# Refining a nanobody against a Bacteroidales monooxygenase

A lysine on one strand of the target, an antibiotic biosynthesis monooxygenase from Bacteroidales, marked the site where this nanobody was modelled to bind. It formed backbone hydrogen bonds with the binder's CDR2 loop, beside a hydrophobic patch bordered by charged helical residues.

Target sequence: MVRLNVSLITETEENAKKLEEVATELVAFSLRDKGCIDYDLYRSKTNNDRFLIIETWNSEEDLKAHSESDHFKRLVPEMEKLSKMTLEKFNF

Starting nanobody: EVQLVESGGGLVQAGGSLRLSCAASGSIGLIDAMGWYRQAPGKQRVVVASIPVFESDKYSNSVKGRFTISRDNAKNTVYLQMNSLKPEDTAVYYCWLKTLRGAEYWGQGTQVTVSS

Residues are numbered sequentially along each chain, with no antibody numbering scheme. The lysine, target K89, paired with binder V53 and E55. Between those two, binder F54 lay against target L63, S67 and F72, while L30 in CDR1 met target E80, M85 and L87.

Every structure and outcome here was computed, and none was measured in an experiment. Each design made one substitution in the baseline, the best sequence up to that point.

## P52→H

Replacing P52 in CDR2 with histidine was predicted to be very helpful, and this design became the baseline. The proline had only grazed target K89, whereas H52 formed a backbone hydrogen bond with it. Proline restricts the main chain and lacks an amide hydrogen, so removing it may have let the loop settle against the target's strand.

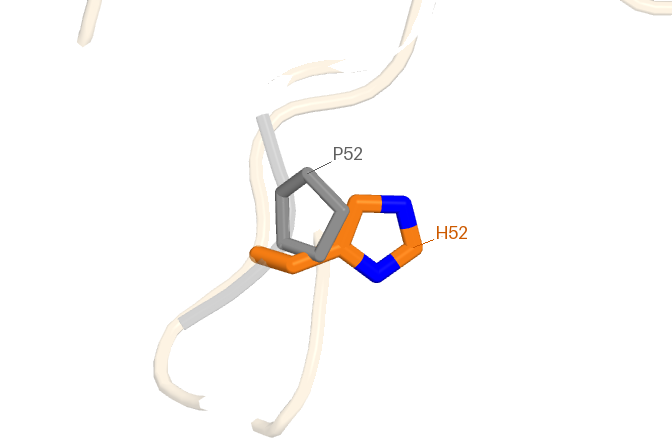
P52→H, with the old side chain gray and the new one orange; target residues, blue in close-ups, are too distant to appear here. Only one of the repeated predictions is pictured each time, with dashes for its possible hydrogen bonds; the text follows the consensus of the predictions, so the two can differ.

## H52→Q

Glutamine at the same position was predicted to be harmful, so H52 stayed. Q52 kept the backbone hydrogen bond with target K89, and the contacts therefore did not explain the difference. The histidine ring may have supported the loop's shape better than a flexible side chain could.

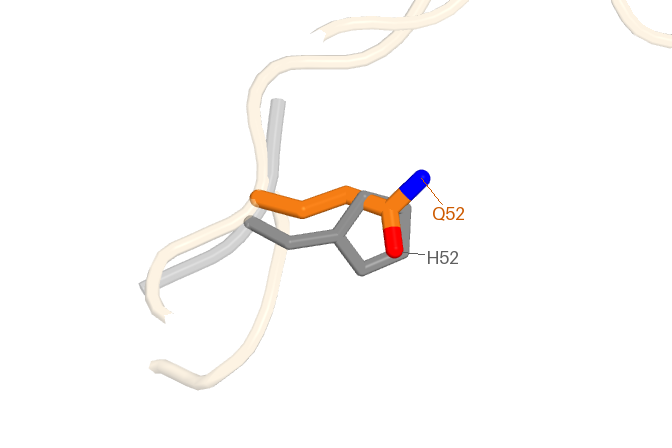
H52→Q, with no target residue near enough to be drawn.

## G29→I

In CDR1, G29→I was predicted to be very harmful and was discarded. The glycine had brushed target E80 and M85, but with isoleucine the nanobody could not be placed reliably. A branched side chain may not have fitted there, or the loop may have needed backbone angles that only glycine adopts easily.

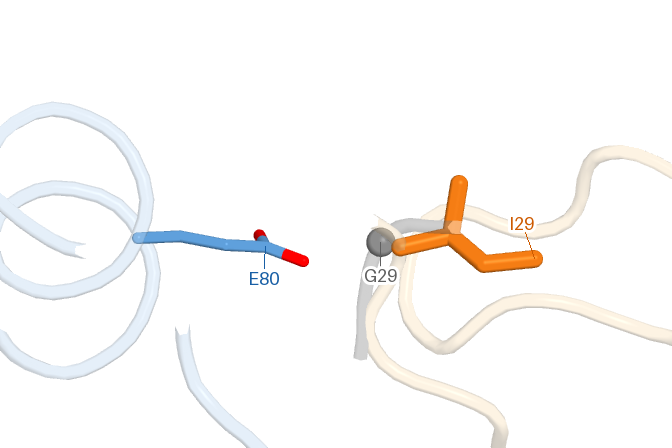
G29→I beside target E80.

## S27→T

The prediction for S27→T was harmless, with essentially no change, and the baseline kept serine. Neither residue made a consistent contact with the target from this CDR1 position, which probably left threonine's extra methyl group with little to affect.

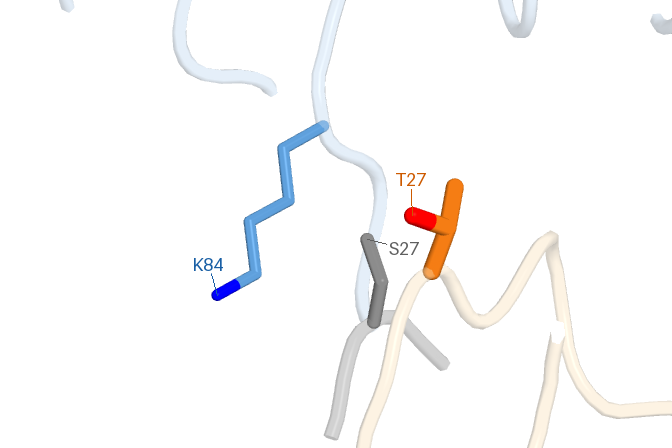
S27→T, shown with target K84.

## F54→L

Exchanging F54 in CDR2 for leucine was predicted to be very harmful. The aromatic ring had nestled against target L63, S67 and F72, and without it no dependable model of the complex emerged. Leucine is also hydrophobic, which suggested that this patch called for the reach or flat face of a ring as well. F54 was retained.

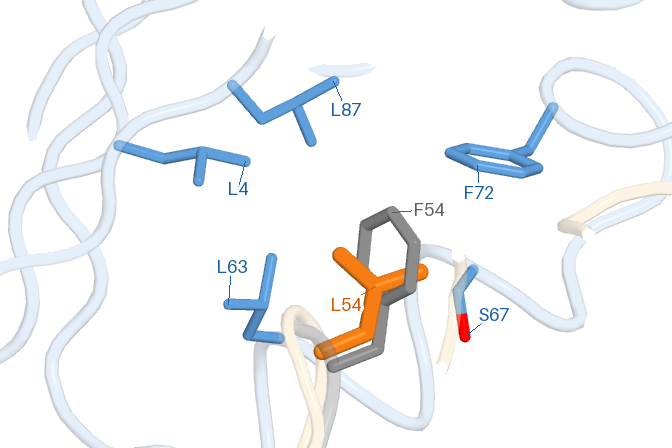
F54→L among target L4, L63, S67, F72 and L87.

## E55→L

One position along, E55→L was predicted to be severely harmful and was dropped. The glutamate had lain against target K64, forming a salt bridge with it, and had made a backbone hydrogen bond with K89. The leucine design had no convincing placement, plausibly because a nonpolar group could not partner the positive charge of K64.

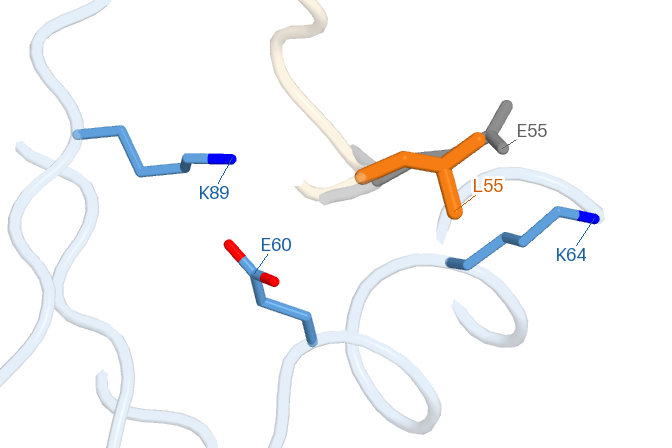
E55→L with target E60, K64 and K89.

## F54→P

Proline in place of F54 was predicted to be highly harmful, leaving the baseline unchanged. Where the phenylalanine had engaged target L63, S67 and F72, the model now gave no trustworthy arrangement. Proline probably fell short of that patch and may also have bent the loop.

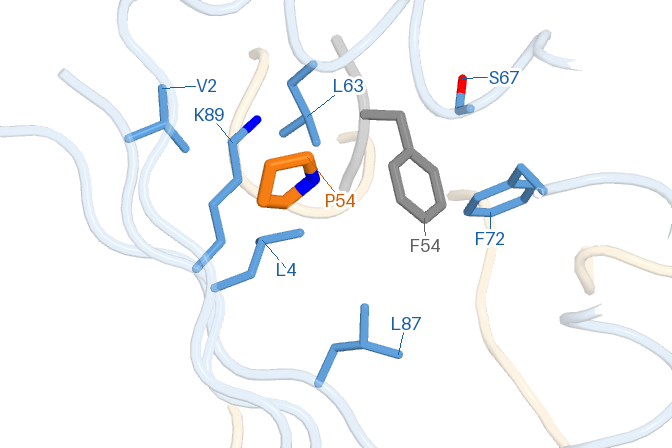
F54→P laid onto the earlier design's pose, with target residues including L63, S67 and F72.

## V53→I

Lengthening V53 in CDR2 to isoleucine was predicted to be harmless but brought no clear gain, so valine stayed. In this baseline, V53 made only its backbone hydrogen bond with target K89. I53 kept that bond and reached target L87, which binder F54 now touched too. Added contacts alone did not make a better design.

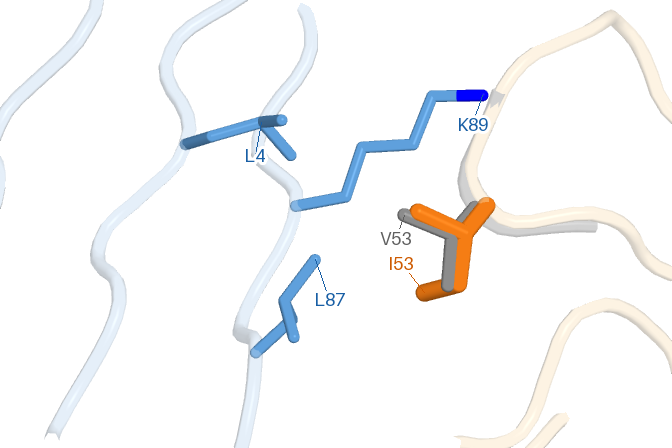
V53→I near target L4, L87 and K89.

## E55→D

Shortening E55 to aspartate was predicted to be helpful, and D55 joined H52 in the baseline. Both acids rested against target K64, formed a salt bridge with it and made the backbone hydrogen bond with K89, so the contacts did not account for the gain. With one less methylene group, aspartate may have held the same charge in place at a smaller cost in flexibility.

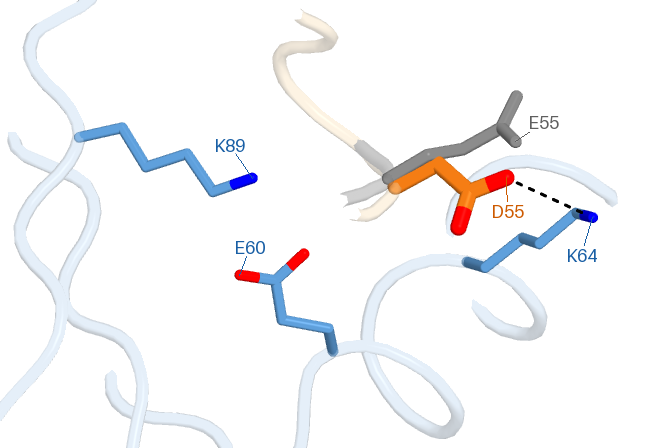
E55→D alongside target E60, K64 and K89.

## V53→L

The V53→L design was set aside because the substitution was predicted to be harmful. Like isoleucine, leucine preserved valine's backbone hydrogen bond with target K89 and added contact with L87. The two isomers have the same bulk, so leucine's different branching may have suited the space less well.

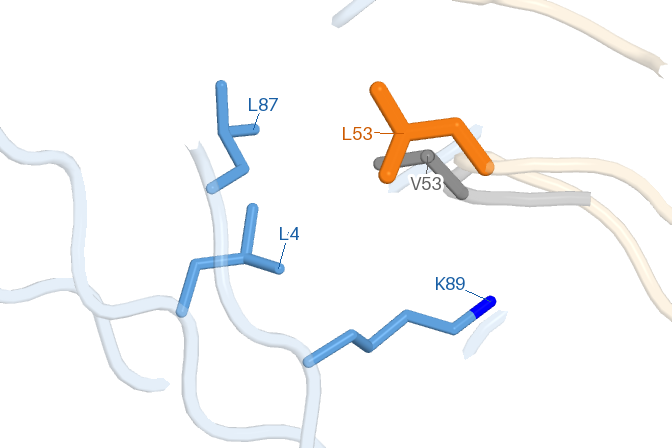
V53→L with target L4, L87 and K89.

## F54→V

Valine at position 54 was predicted to be very harmful and was not kept. The baseline's F54 touched target L4 as well as L63, S67 and F72, whereas the valine design could not be positioned with confidence. As with leucine and proline, a smaller aliphatic side chain seemed unable to stand in for the ring.

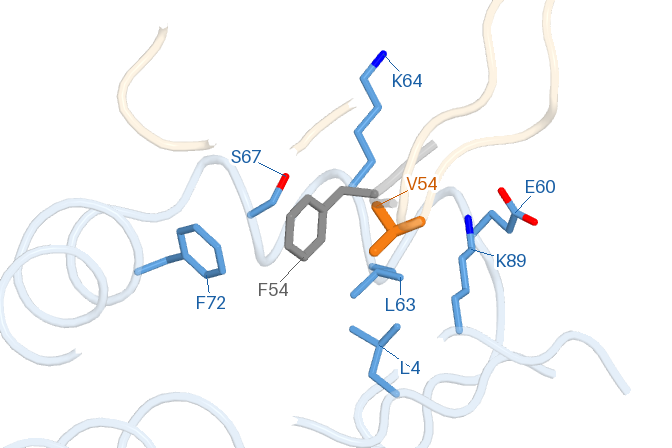
F54→V overlaid on the earlier design's pose, with target residues including L4, L63, S67 and F72.

## D55→G

Removing the side chain with D55→G was predicted to be harmful, and aspartate remained. Glycine preserved the backbone hydrogen bond with target K89 but lost both the close contact and the salt bridge with K64, pointing to a role for the acid itself. The penalty was milder than leucine's had been, perhaps because glycine put no nonpolar bulk among charged neighbours.

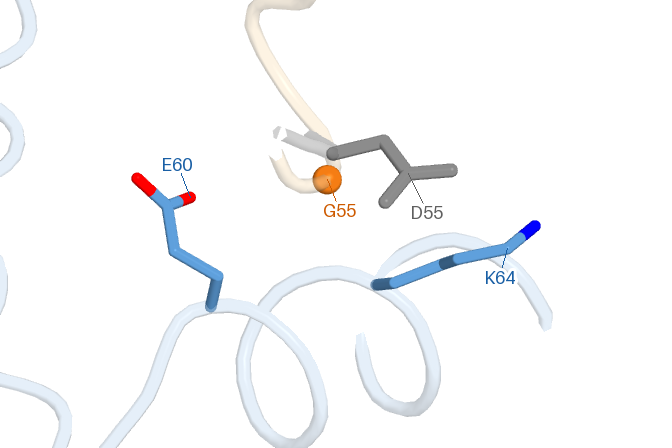
D55→G next to target E60 and K64.

## V53→A

Trimming V53 to alanine was predicted to be helpful, giving a baseline with H52, A53 and D55. Alanine kept the backbone hydrogen bond with target K89 and gained contact with L87. Elsewhere, binder L30 reached target T86, and binder F54 formed a hydrogen bond with target K64, main chain to main chain. The smaller side chain may have let the loops sit closer to the target.

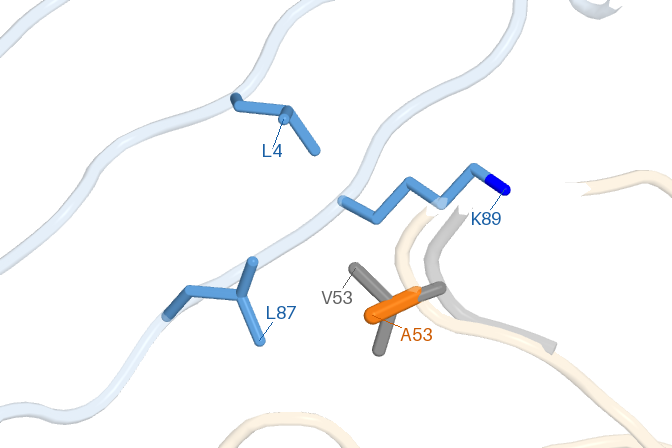
V53→A beside target L4, L87 and K89.

## L30→D

Placing a charge in CDR1 through L30→D was predicted to be very harmful, so leucine was kept. L30 had covered target M85, T86 and L87 and made a backbone hydrogen bond with E80. No reliable complex was modelled with aspartate, whose charge is costly to bury against nonpolar residues and may also have been repelled by E80.

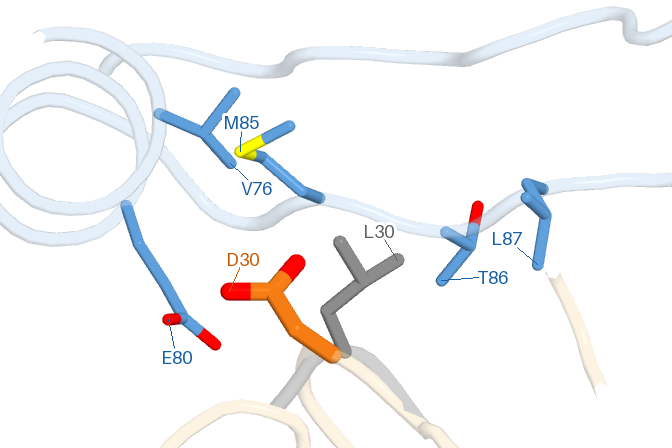
L30→D laid onto the earlier design's pose, with target V76, E80, M85, T86 and L87.

## A53→Y

A tyrosine in place of A53 was predicted to be harmful and was not carried forward. It retained alanine's contact with target L87 and the backbone hydrogen bond with K89, and it also leaned against K89. However, binder L30 lost target T86, and binder F54 lost its main-chain bond with target K64. Both had appeared with alanine, suggesting that the large ring propped the interface apart.

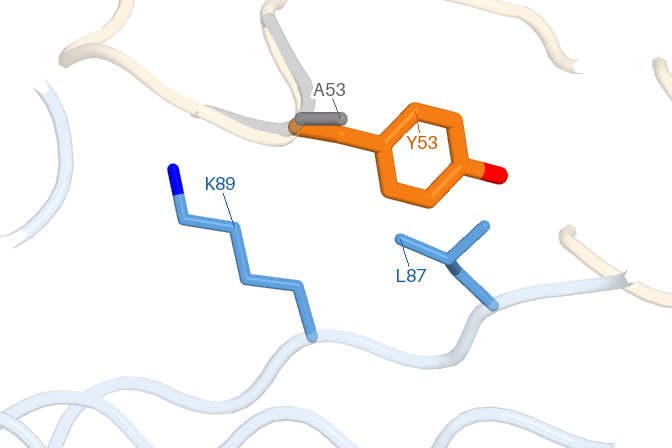
A53→Y with target L87 and K89.

## A53→F

For A53→F the prediction was very harmful, and alanine stayed. The ring touched target L4 and K89 in addition to L87, and the backbone hydrogen bond with K89 survived. Yet binder F54 lost its main-chain bond with target K64, binder S56 parted from target E60, and framework N73 parted from target E88. Bulk again appeared to displace neighbours, though why phenylalanine disturbed the fit more than the larger tyrosine was unclear.

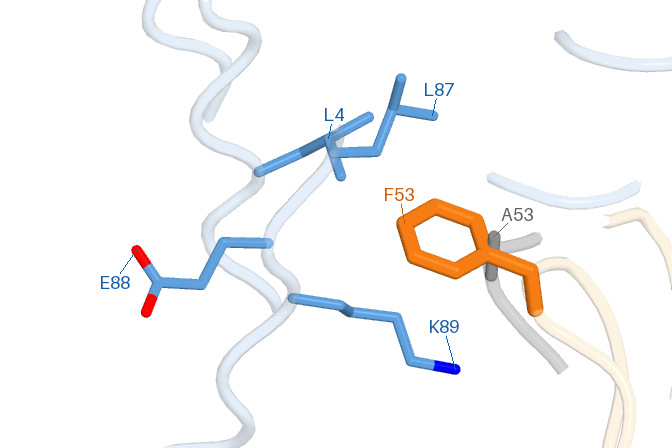
A53→F among target L4, L87, E88 and K89.

## P52→H, V53→A and E55→D together

The best design overall carried these three CDR2 substitutions. Together they were predicted to be very helpful relative to the starting nanobody, although confidence in the modelled interface was only moderate.

Final nanobody: EVQLVESGGGLVQAGGSLRLSCAASGSIGLIDAMGWYRQAPGKQRVVVASIHAFDSDKYSNSVKGRFTISRDNAKNTVYLQMNSLKPEDTAVYYCWLKTLRGAEYWGQGTQVTVSS

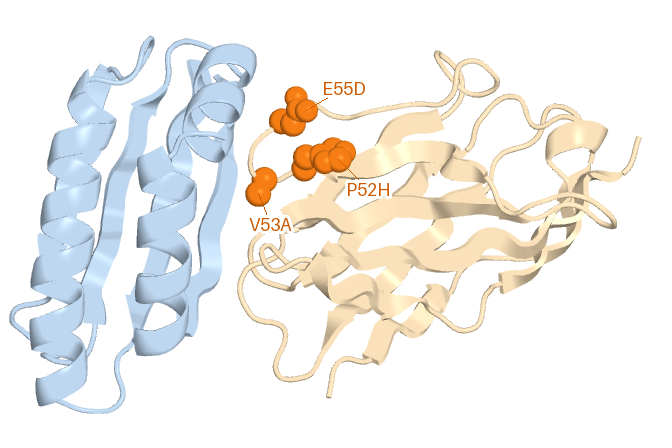
The whole final complex, with the target pale blue, the binder pale orange and the side chains that differ from the start as orange spheres.

## What the predictions favored at this site

The predictions favored two hydrophobic anchors on the binder: the aromatic F54 against target L4, L63, S67, F72 and L87, and L30 against target M85, T86 and L87. Around F54 they preferred histidine at 52, a small alanine at 53 and a short acid at 55. All three made backbone hydrogen bonds with target K89, and the acid also paired with target K64.

They disfavored smaller aliphatic residues at binder position 54, an acid at 30, isoleucine in place of G29, loss of the charge at 55, and leucine or aromatic rings at 53. Overall, the models favored a binder that kept its anchors and its salt bridge to target K64, with compact side chains on either side of F54.